The target was glutamine cyclotransferase from Natrialbaceae: MPDLSIEDNKLTSDSNEITFDYEIEDVIECDSVIVVRLGIPPDEAHNRNVVGIDKTGARRWTIPESPLGSVEDNPYMGLSLRDGELWVGDWRGWTHRVDPETGELFEREFRK

The starting binder was a nanobody, numbered sequentially along its chain: EVQLVESGGGLVQAGGSLRLSCVASGIIRSNYAMAWYRQPPGNERDWVATIYKGFTVYADSVKGRFTVSRDNAKNTLYLQMNSLEPEDTATYYCWDYQNFIWGQGTLVTVSS

Co-folded model of the target and the binder:
């Protein structure tokens, strides 16, 4: 059983260590995928700040940019797992449902 | 367990100002964004502004007139609304990217 440990930009699981380019702000375990949201410094534009990794530490996917975030600065600001549904919230007020296996956005809510 | 409570709404004449507050009952960490939304009567909820680590973004319709700010020591989010127009009439909601929750809302009515 993996024990997840977070230190700044490092995720550690038993014998595996993964280092990211940014600070880890959220981690959610979702079946076979560990979903990580990275904290982008406010003076940088990086909109694909959510990644899915497997239990061995290999990257499965990087989230696509928000469809409404084709403008320069719309990173993801939160993660939620509720009743098996993985959701992200972007900087400009949309929430999107995410397929944890692929990272694809397949449902969105304007605001609820 | 966290609850959000908005206040400061009321009736104001066009051109006037109001300041809204949103108090969180629990700690919302500074690395999580917070936002304001509004729901005009008979319409859907619309995004107004988001703040993350002191950086802000606004919907075009309020840019230059509204200012979002946050006091982390008081767990409070503010919305200063100036040059109010009748089209700003709505129930204003606070949104928490840490817990994906809304407050109960505070009604702002702008009369012409």
């Amino acid at each position: 059983m993996p024990d997840l440990s977070i230190e700044d930009n490092k995720l550690t699981s038993d014998s595996n260590e993964i280092t990211f380019d940014y600070e880890i702000e959220d981690v959610i375990e979702c079946d076979s995928v560990i979903v990580v949201r990275l904290g982008i410094p406010p003076d940088e534009a990086h909109n694909r700040n959510v990644v899915g990794i497997d239990k061995t530490g290999a990257r499965r996917w990087t989230i696509p940019e928000s469809p409404l975030g084709s403008v320069e600065d719309n990173p993801y600001m939160g993660l939620s797992l509720r009743d098996g549904e993985l959701w992200v919230g972007d900087w400009r007020g949309w929430t999107h449902r995410v397929d944890p296996e692929t990272g694809e956005l397949f449902e969105r809510e304007f605001r609820k | 367990e966290v609850q959000l409570v908005e206040s400061g709404g009321g009736l104001v004449q066009a051109g006037g100002s109001l300041r809204l507050s949103c108090v969180a009952s629990g700690i919302i960490r500074s690395n999580y964004a917070m936002a304001w939304y509004r729901q005009p009567p008979g319409n859907e909820r619309d995004w107004v502004a988001t703040i993350y680590k002191g950086f802000t973004v606004y919907a075009d319709s309020v840019k230059g007139r509204f200012t979002v700010s946050r006091d982390n020591a008081k767990n409070t989010l503010y919305l200063q609304m100036n040059s109010l127009e009748p089209e700003d009439t709505a129930t204003y909601y606070c949104w928490d990217y840490q817990n994906f929750i809304w407050g109960q809302g505070t009604l702002v009515t702008v009369s012409s």

All structures and outcomes here were computed, and none was checked by experiment.

## Design 1: F100W

The short version for F100W: likely better binding. In the binder's CDR3, F100 lay against the target's strand residues G78, L79, S80, W87, V88 and T95. Tryptophan kept those contacts and also reached R82 and G89, so its larger ring probably covered the patch more fully. This design became the incumbent, the best so far and the base for further edits.

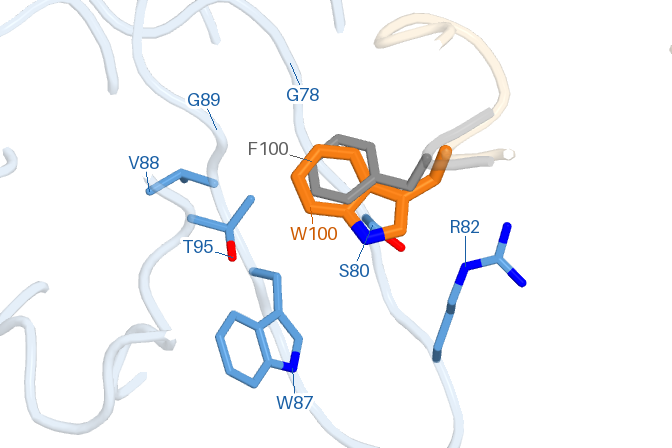
F100W near target G78, S80, R82, W87 and G89, with the old side chain gray, the new one orange and the target's residues blue. Each close-up shows one of several predicted models, with close polar atoms joined by dashes; the text goes by what most predictions agree on, which may be fewer bonds.

## Design 2: Y32R/W100F

When Y32R/W100F was applied, predicted binding weakened sharply. In CDR1, Y32 had hydrogen-bonded to the target's D26 and E25 backbone. Arginine kept the backbone bond and formed a salt bridge with D26, but also came close to the target's positively charged R37. Meanwhile, phenylalanine at 100 no longer reached target R82. Charge repulsion, the smaller ring or both could have been responsible.

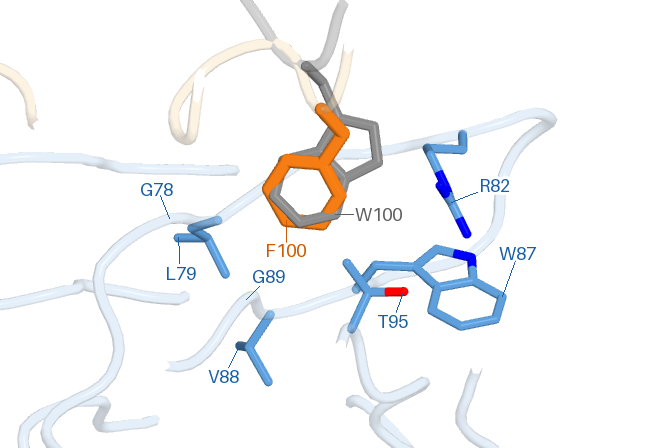
W100F near target G78, R82, W87 and T95.

## Design 3: Y52E

Under Y52E, the modelled affinity moved steeply downward. Y52, in CDR2, had hydrogen-bonded to target E25 and rested against P42, M77 and W91. Glutamate gained a salt bridge with target R37, but of the old partners it kept only M77. A charge pair was apparently a poor exchange for an aromatic ring among these largely nonpolar side chains.

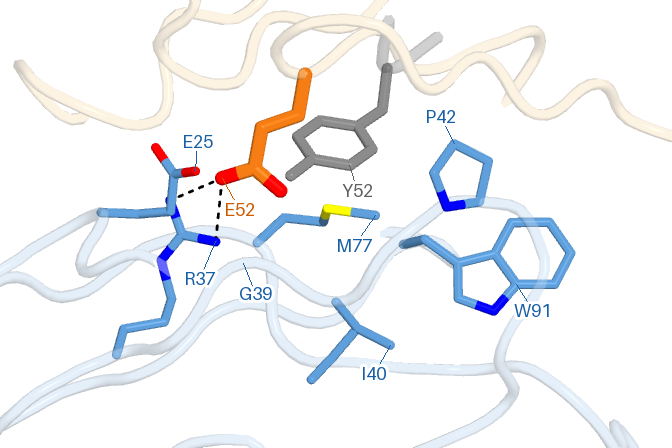
Y52E near target E25, R37, P42, M77 and W91.

## Design 4: F55Y/W100L

Once F55Y/W100L was made, the predicted interaction was severely undermined. At CDR2 position 55, tyrosine touched target P42 just as phenylalanine had. Leucine at 100 retained only target G78, S80 and T95, and the binder's T50 lost its hydrogen bond to the backbone of target W91. The shrunken footprint at 100 seemed the likelier cause, though the paired edits left that open.

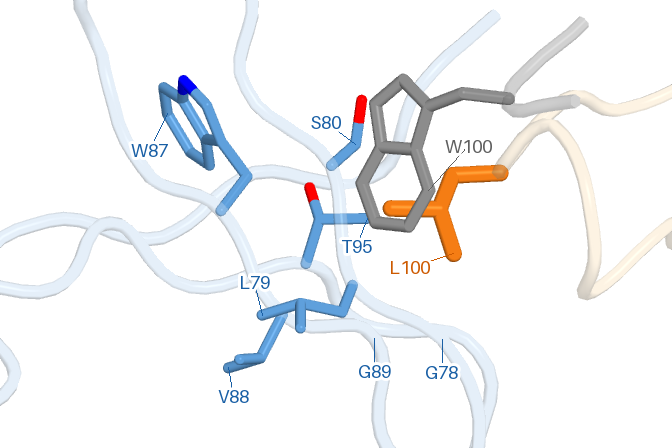
W100L near target G78, S80, W87 and T95.

## Design 5: A33L/V57T

With A33L/V57T, the incumbent was predicted to remain by far the better binder. A33 in CDR1 had touched target M77, while V57 in CDR2 met target W91 and R92. The variant could not be placed reliably on the target, so its contacts were unknown. Leucine may have crowded a space suited to alanine, or threonine may have brought a hydroxyl into a contact that favored hydrocarbon.

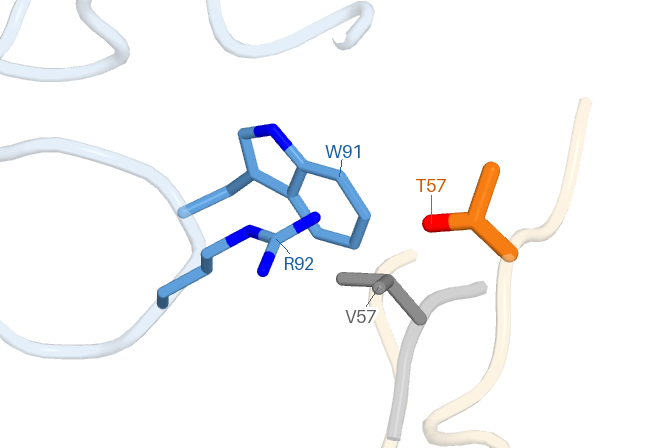
V57T near target W91 and R92.

## Design 6: T50E/I51F

When the binder took on T50E/I51F, the result was a large loss of predicted binding. Both positions lay in CDR2: T50 had leaned on target W91 and hydrogen-bonded to its backbone, whereas I51 only grazed it. No dependable binding arrangement emerged. Glutamate lacks threonine's hydroxyl donor, and a bulky phenylalanine might have distorted the loop, but neither effect was isolated.

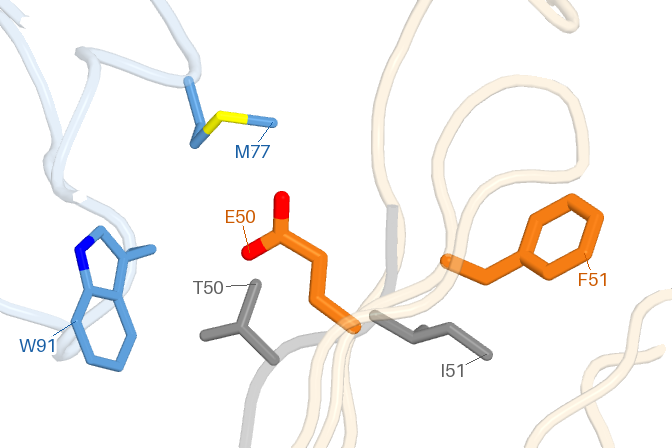
T50E/I51F near target M77 and W91.

## Design 7: I101T

The short version for I101T: likely no change in binding. Although this CDR3 position adjoined the binder's W100, neither isoleucine nor threonine made lasting contact with the target, which probably explained why a polar replacement was tolerated. The incumbent kept I101.

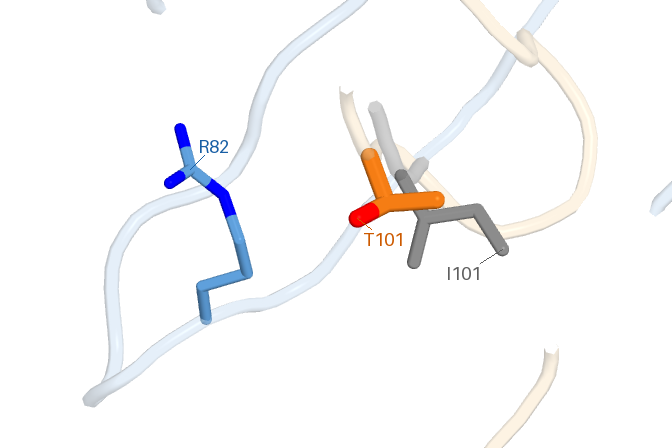
I101T near target R82.

## Design 8: I51L/Y97M

When I51L/Y97M was applied, the modelled hold on the target weakened greatly. Leucine at 51 gave up a marginal contact with target W91. In CDR3, Y97 had lain across target M77, G78 and G89 and hydrogen-bonded to the D90 backbone, whereas methionine kept only M77. Glycines leave the backbone accessible to a flat ring, so losing tyrosine plausibly mattered, although I51L may have contributed.

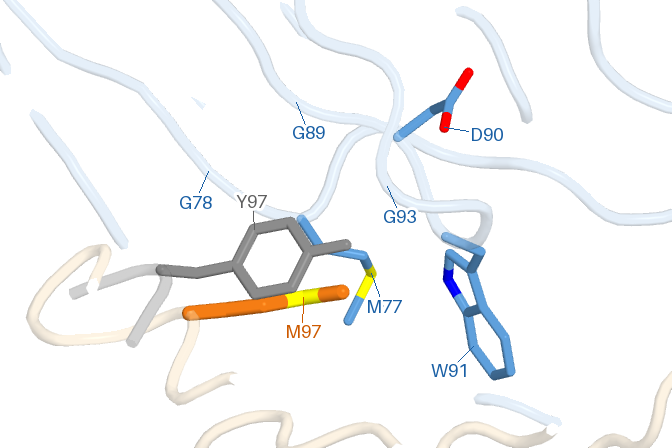
Y97M near target M77, G78, G89 and D90.

## Design 9: W95E/Y97R

Under W95E/Y97R, the computed affinity fell a long way. The binder's W95, in CDR3, had no persistent target contact but may have supported the loop. Arginine at 97 put a flexible, charged chain where tyrosine had met the target's glycines and D90 backbone. The variant's placement was too uncertain to show what either new charge did.

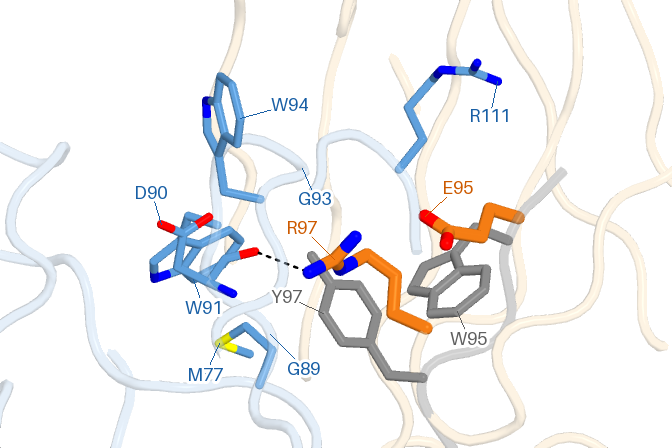
W95E/Y97R near target M77, G89, D90 and W91.

## Design 10: W100E

Once W100E was made, the predicted interaction was badly undermined. Glutamate formed a hydrogen bond to target S80 but lost all the packing that tryptophan had supplied, and it made no salt bridge with the nearby target R82. This patch appeared to reward broad surface coverage far more than a polar bond.

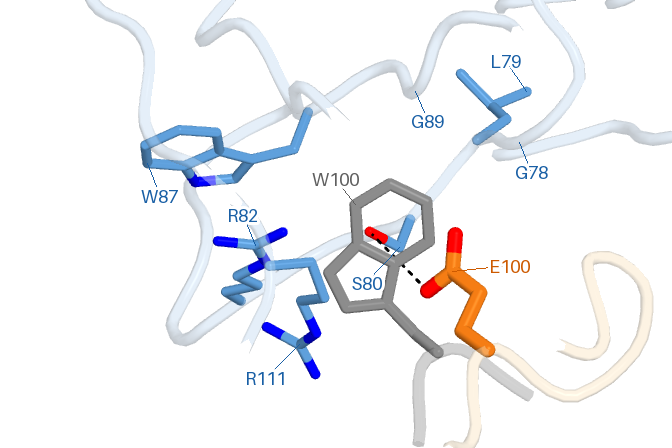
W100E near target G78, S80, R82 and W87.

## Design 11: Y32N/Y52W

With Y32N/Y52W, the incumbent was outperformed in predicted binding. Tryptophan at 52 gave up the hydrogen bond to target E25, kept P42, M77 and W91, and extended along the target loop over G39, I40 and P41. The binder's F55 now reached P41 too.

Asparagine at 32 made no stable contact, but the binder's R29, also in CDR1, formed a salt bridge with target D26, despite lying close to target R37. Wider aromatic coverage, the rearranged CDR1 contacts or both could have explained the gain. This design became the incumbent, carrying N32, W52 and W100.

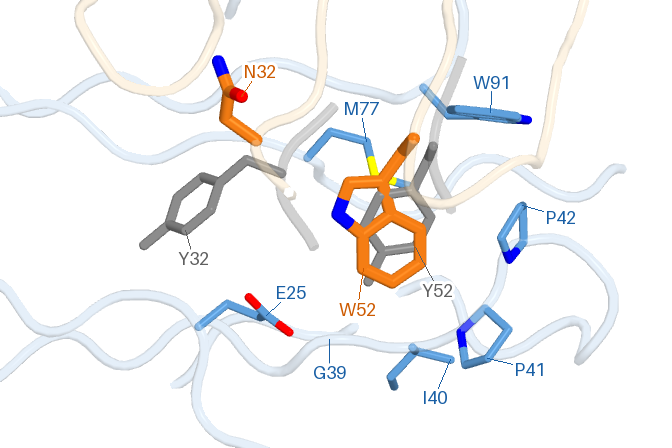
Y32N/Y52W near target E25, G39, I40, P41, P42 and W91.

## Design 12: K53I

When the binder took on K53I, the result was a heavy loss of modelled binding. K53, in CDR2, had formed a salt bridge with target E25, which isoleucine could not do. No trustworthy complex was obtained, but the outcome suggested that this acidic part of the target needed a positive partner.

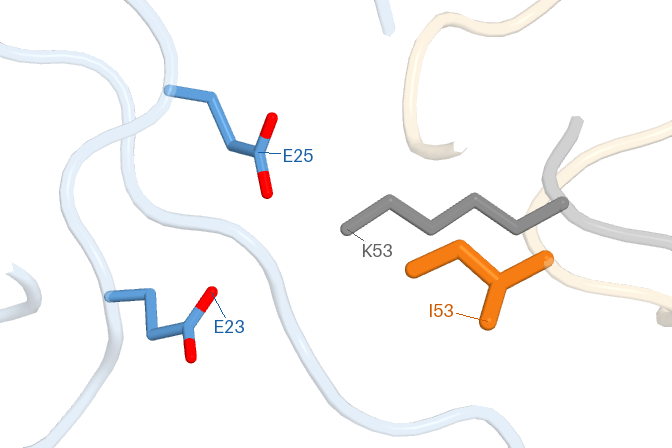
K53I near target E23 and E25.

## Design 13: R29N/W100Y

The short version for R29N/W100Y: likely much worse binding. The binder's R29 had paired with target D26 and hydrogen-bonded to the E25 backbone. Neutral asparagine removed that charge attraction along with any repulsion from target R37, while tyrosine offered a smaller ring at 100. The binding geometry was unresolved, and neither edit could be singled out.

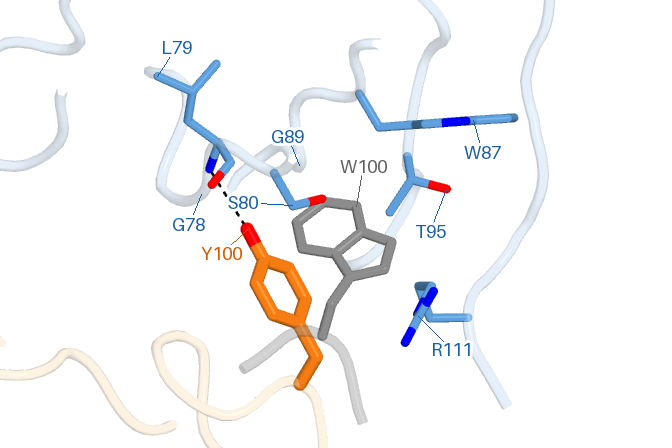
W100Y near target G78, S80, W87 and T95.

## Design 14: W100F

When W100F was applied alone, predicted binding weakened sharply. Phenylalanine kept most of tryptophan's partners but fell short of target R82. Contacts also shifted elsewhere: the binder's A33 left target M77, and its R29 lost the bond to the E25 backbone. The drop was larger than the local change would suggest, so tryptophan may have helped to seat the whole nanobody.

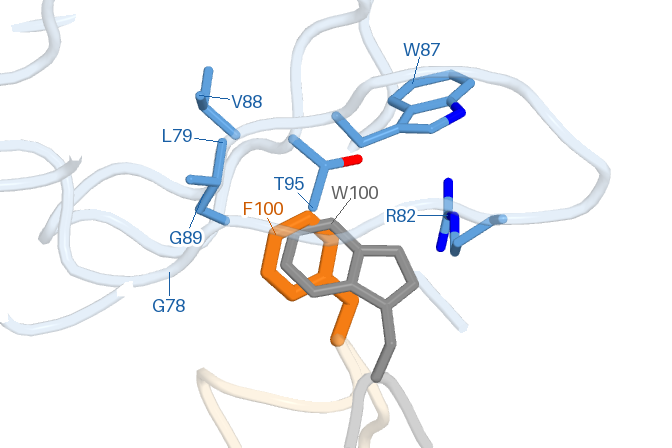
W100F near target G78, R82, W87 and G89.

## Design 15: V57D

Under V57D, the predicted affinity moved downward. Aspartate preserved valine's contact with target W91 and added a salt bridge to target R92, so the contacts alone did not explain the decline. One possibility was that stripping water from a carboxylate beside W91 cost more than the bridge returned.

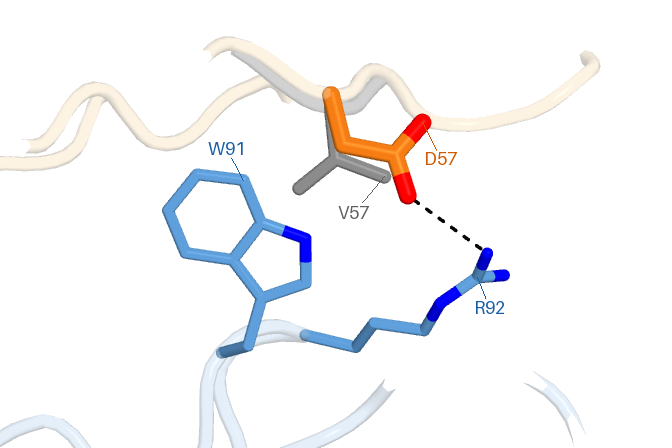
V57D near target W91 and R92.

## Design 16: W100L

Once W100L was made by itself, the modelled interaction was greatly undermined. Leucine touched target G78, S80, R82 and W87, and its backbone hydrogen-bonded to R82, but it lost V88, G89 and T95. Reaching R82 was evidently not enough. Taken with the other variants at 100, this pointed to the full breadth of the tryptophan ring as the useful feature.

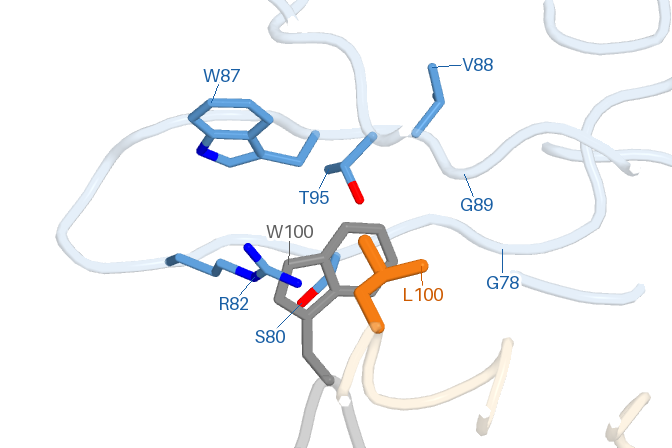
W100L near target R82, W87, V88, G89 and T95.

## Design 17: I51P

With I51P, the incumbent was predicted to stay much the better binder. I51 had only brushed target W91, and the variant found no convincing position on the target. Proline restricts the backbone and removes its amide hydrogen, so it may have disturbed the stretch of CDR2 that presents T50, W52 and K53.

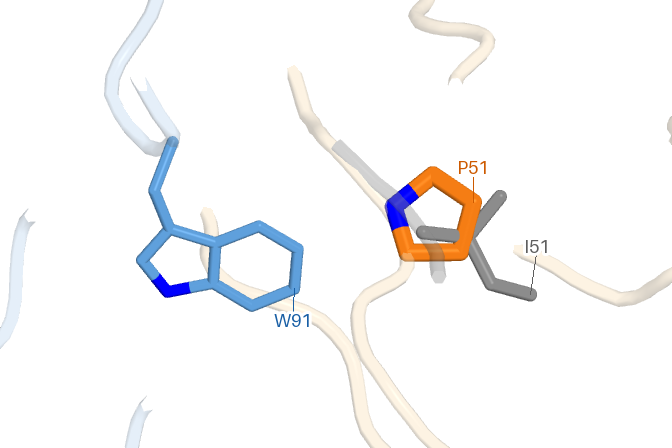
I51P near target W91, with the variant laid onto the earlier design's pose.

## Design 18: F55M

When the binder took on F55M, the result was a loss of predicted binding. F55 had met target P41, P42 and W91, and methionine kept only the latter two. Proline rings stack well against aromatic faces, which a flexible methionine probably could not imitate.

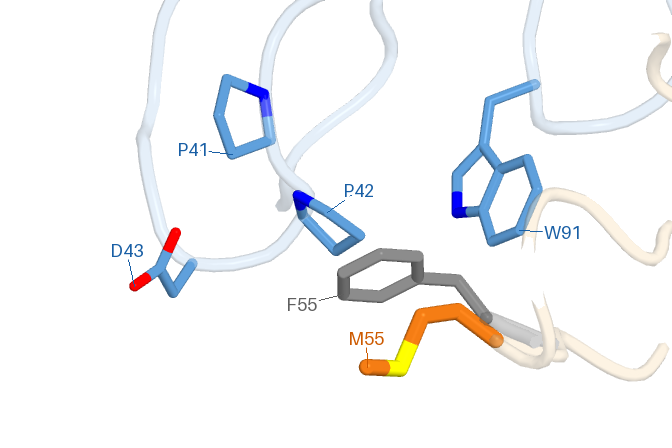
F55M near target P41, P42 and W91.

## The final design and the target's preferences

Design 11 was the best overall. With Y32N/Y52W/F100W, it was predicted to bind far better than the starting nanobody, through a confidently modelled interface.

Its sequence was: EVQLVESGGGLVQAGGSLRLSCVASGIIRSNNAMAWYRQPPGNERDWVATIWKGFTVYADSVKGRFTVSRDNAKNTLYLQMNSLEPEDTATYYCWDYQNWIWGQGTLVTVSS

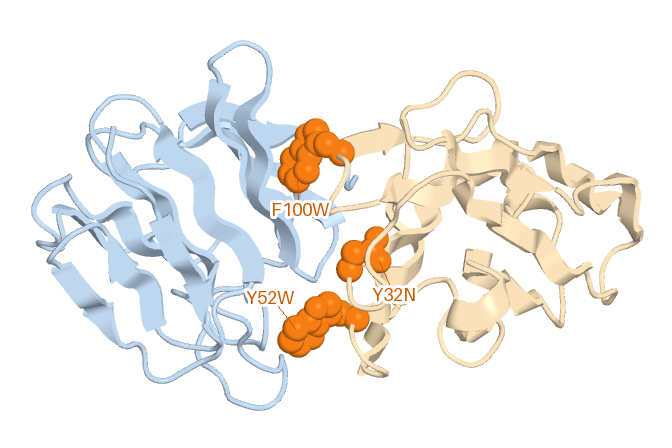
The whole final complex, with the target pale blue, the binder pale orange and the side chains that differ from the start as orange spheres.

Above all, the predictions favored broad aromatic side chains. Binder position 100 did best as tryptophan, spread over the target strands around G78, W87 and G89, while phenylalanine, leucine and glutamate each fell well short. Beside the target's G39 to P42 loop and W91, the preferred residues were phenylalanine at 55 and tryptophan at 52, the latter tested only together with N32. Y97 supplied a ring and a hydrogen bond to the target's D90 backbone, though it was never changed alone.

The predictions also favored a positive charge at binder position 53, facing target E25. R29 paired with target D26, small A33 met M77, and T50 bonded to the W91 backbone, but the evidence for keeping these came from paired edits. Framework residues Y37, W47 and W102 completed the interface around target G93, F110 and R111 and went untested.

The changes to avoid were smaller side chains at 100, proline at 51, and acidic residues at 52, 57 or 100. At 52 and 57, even a new salt bridge came with weaker predicted binding than the uncharged side chain it replaced.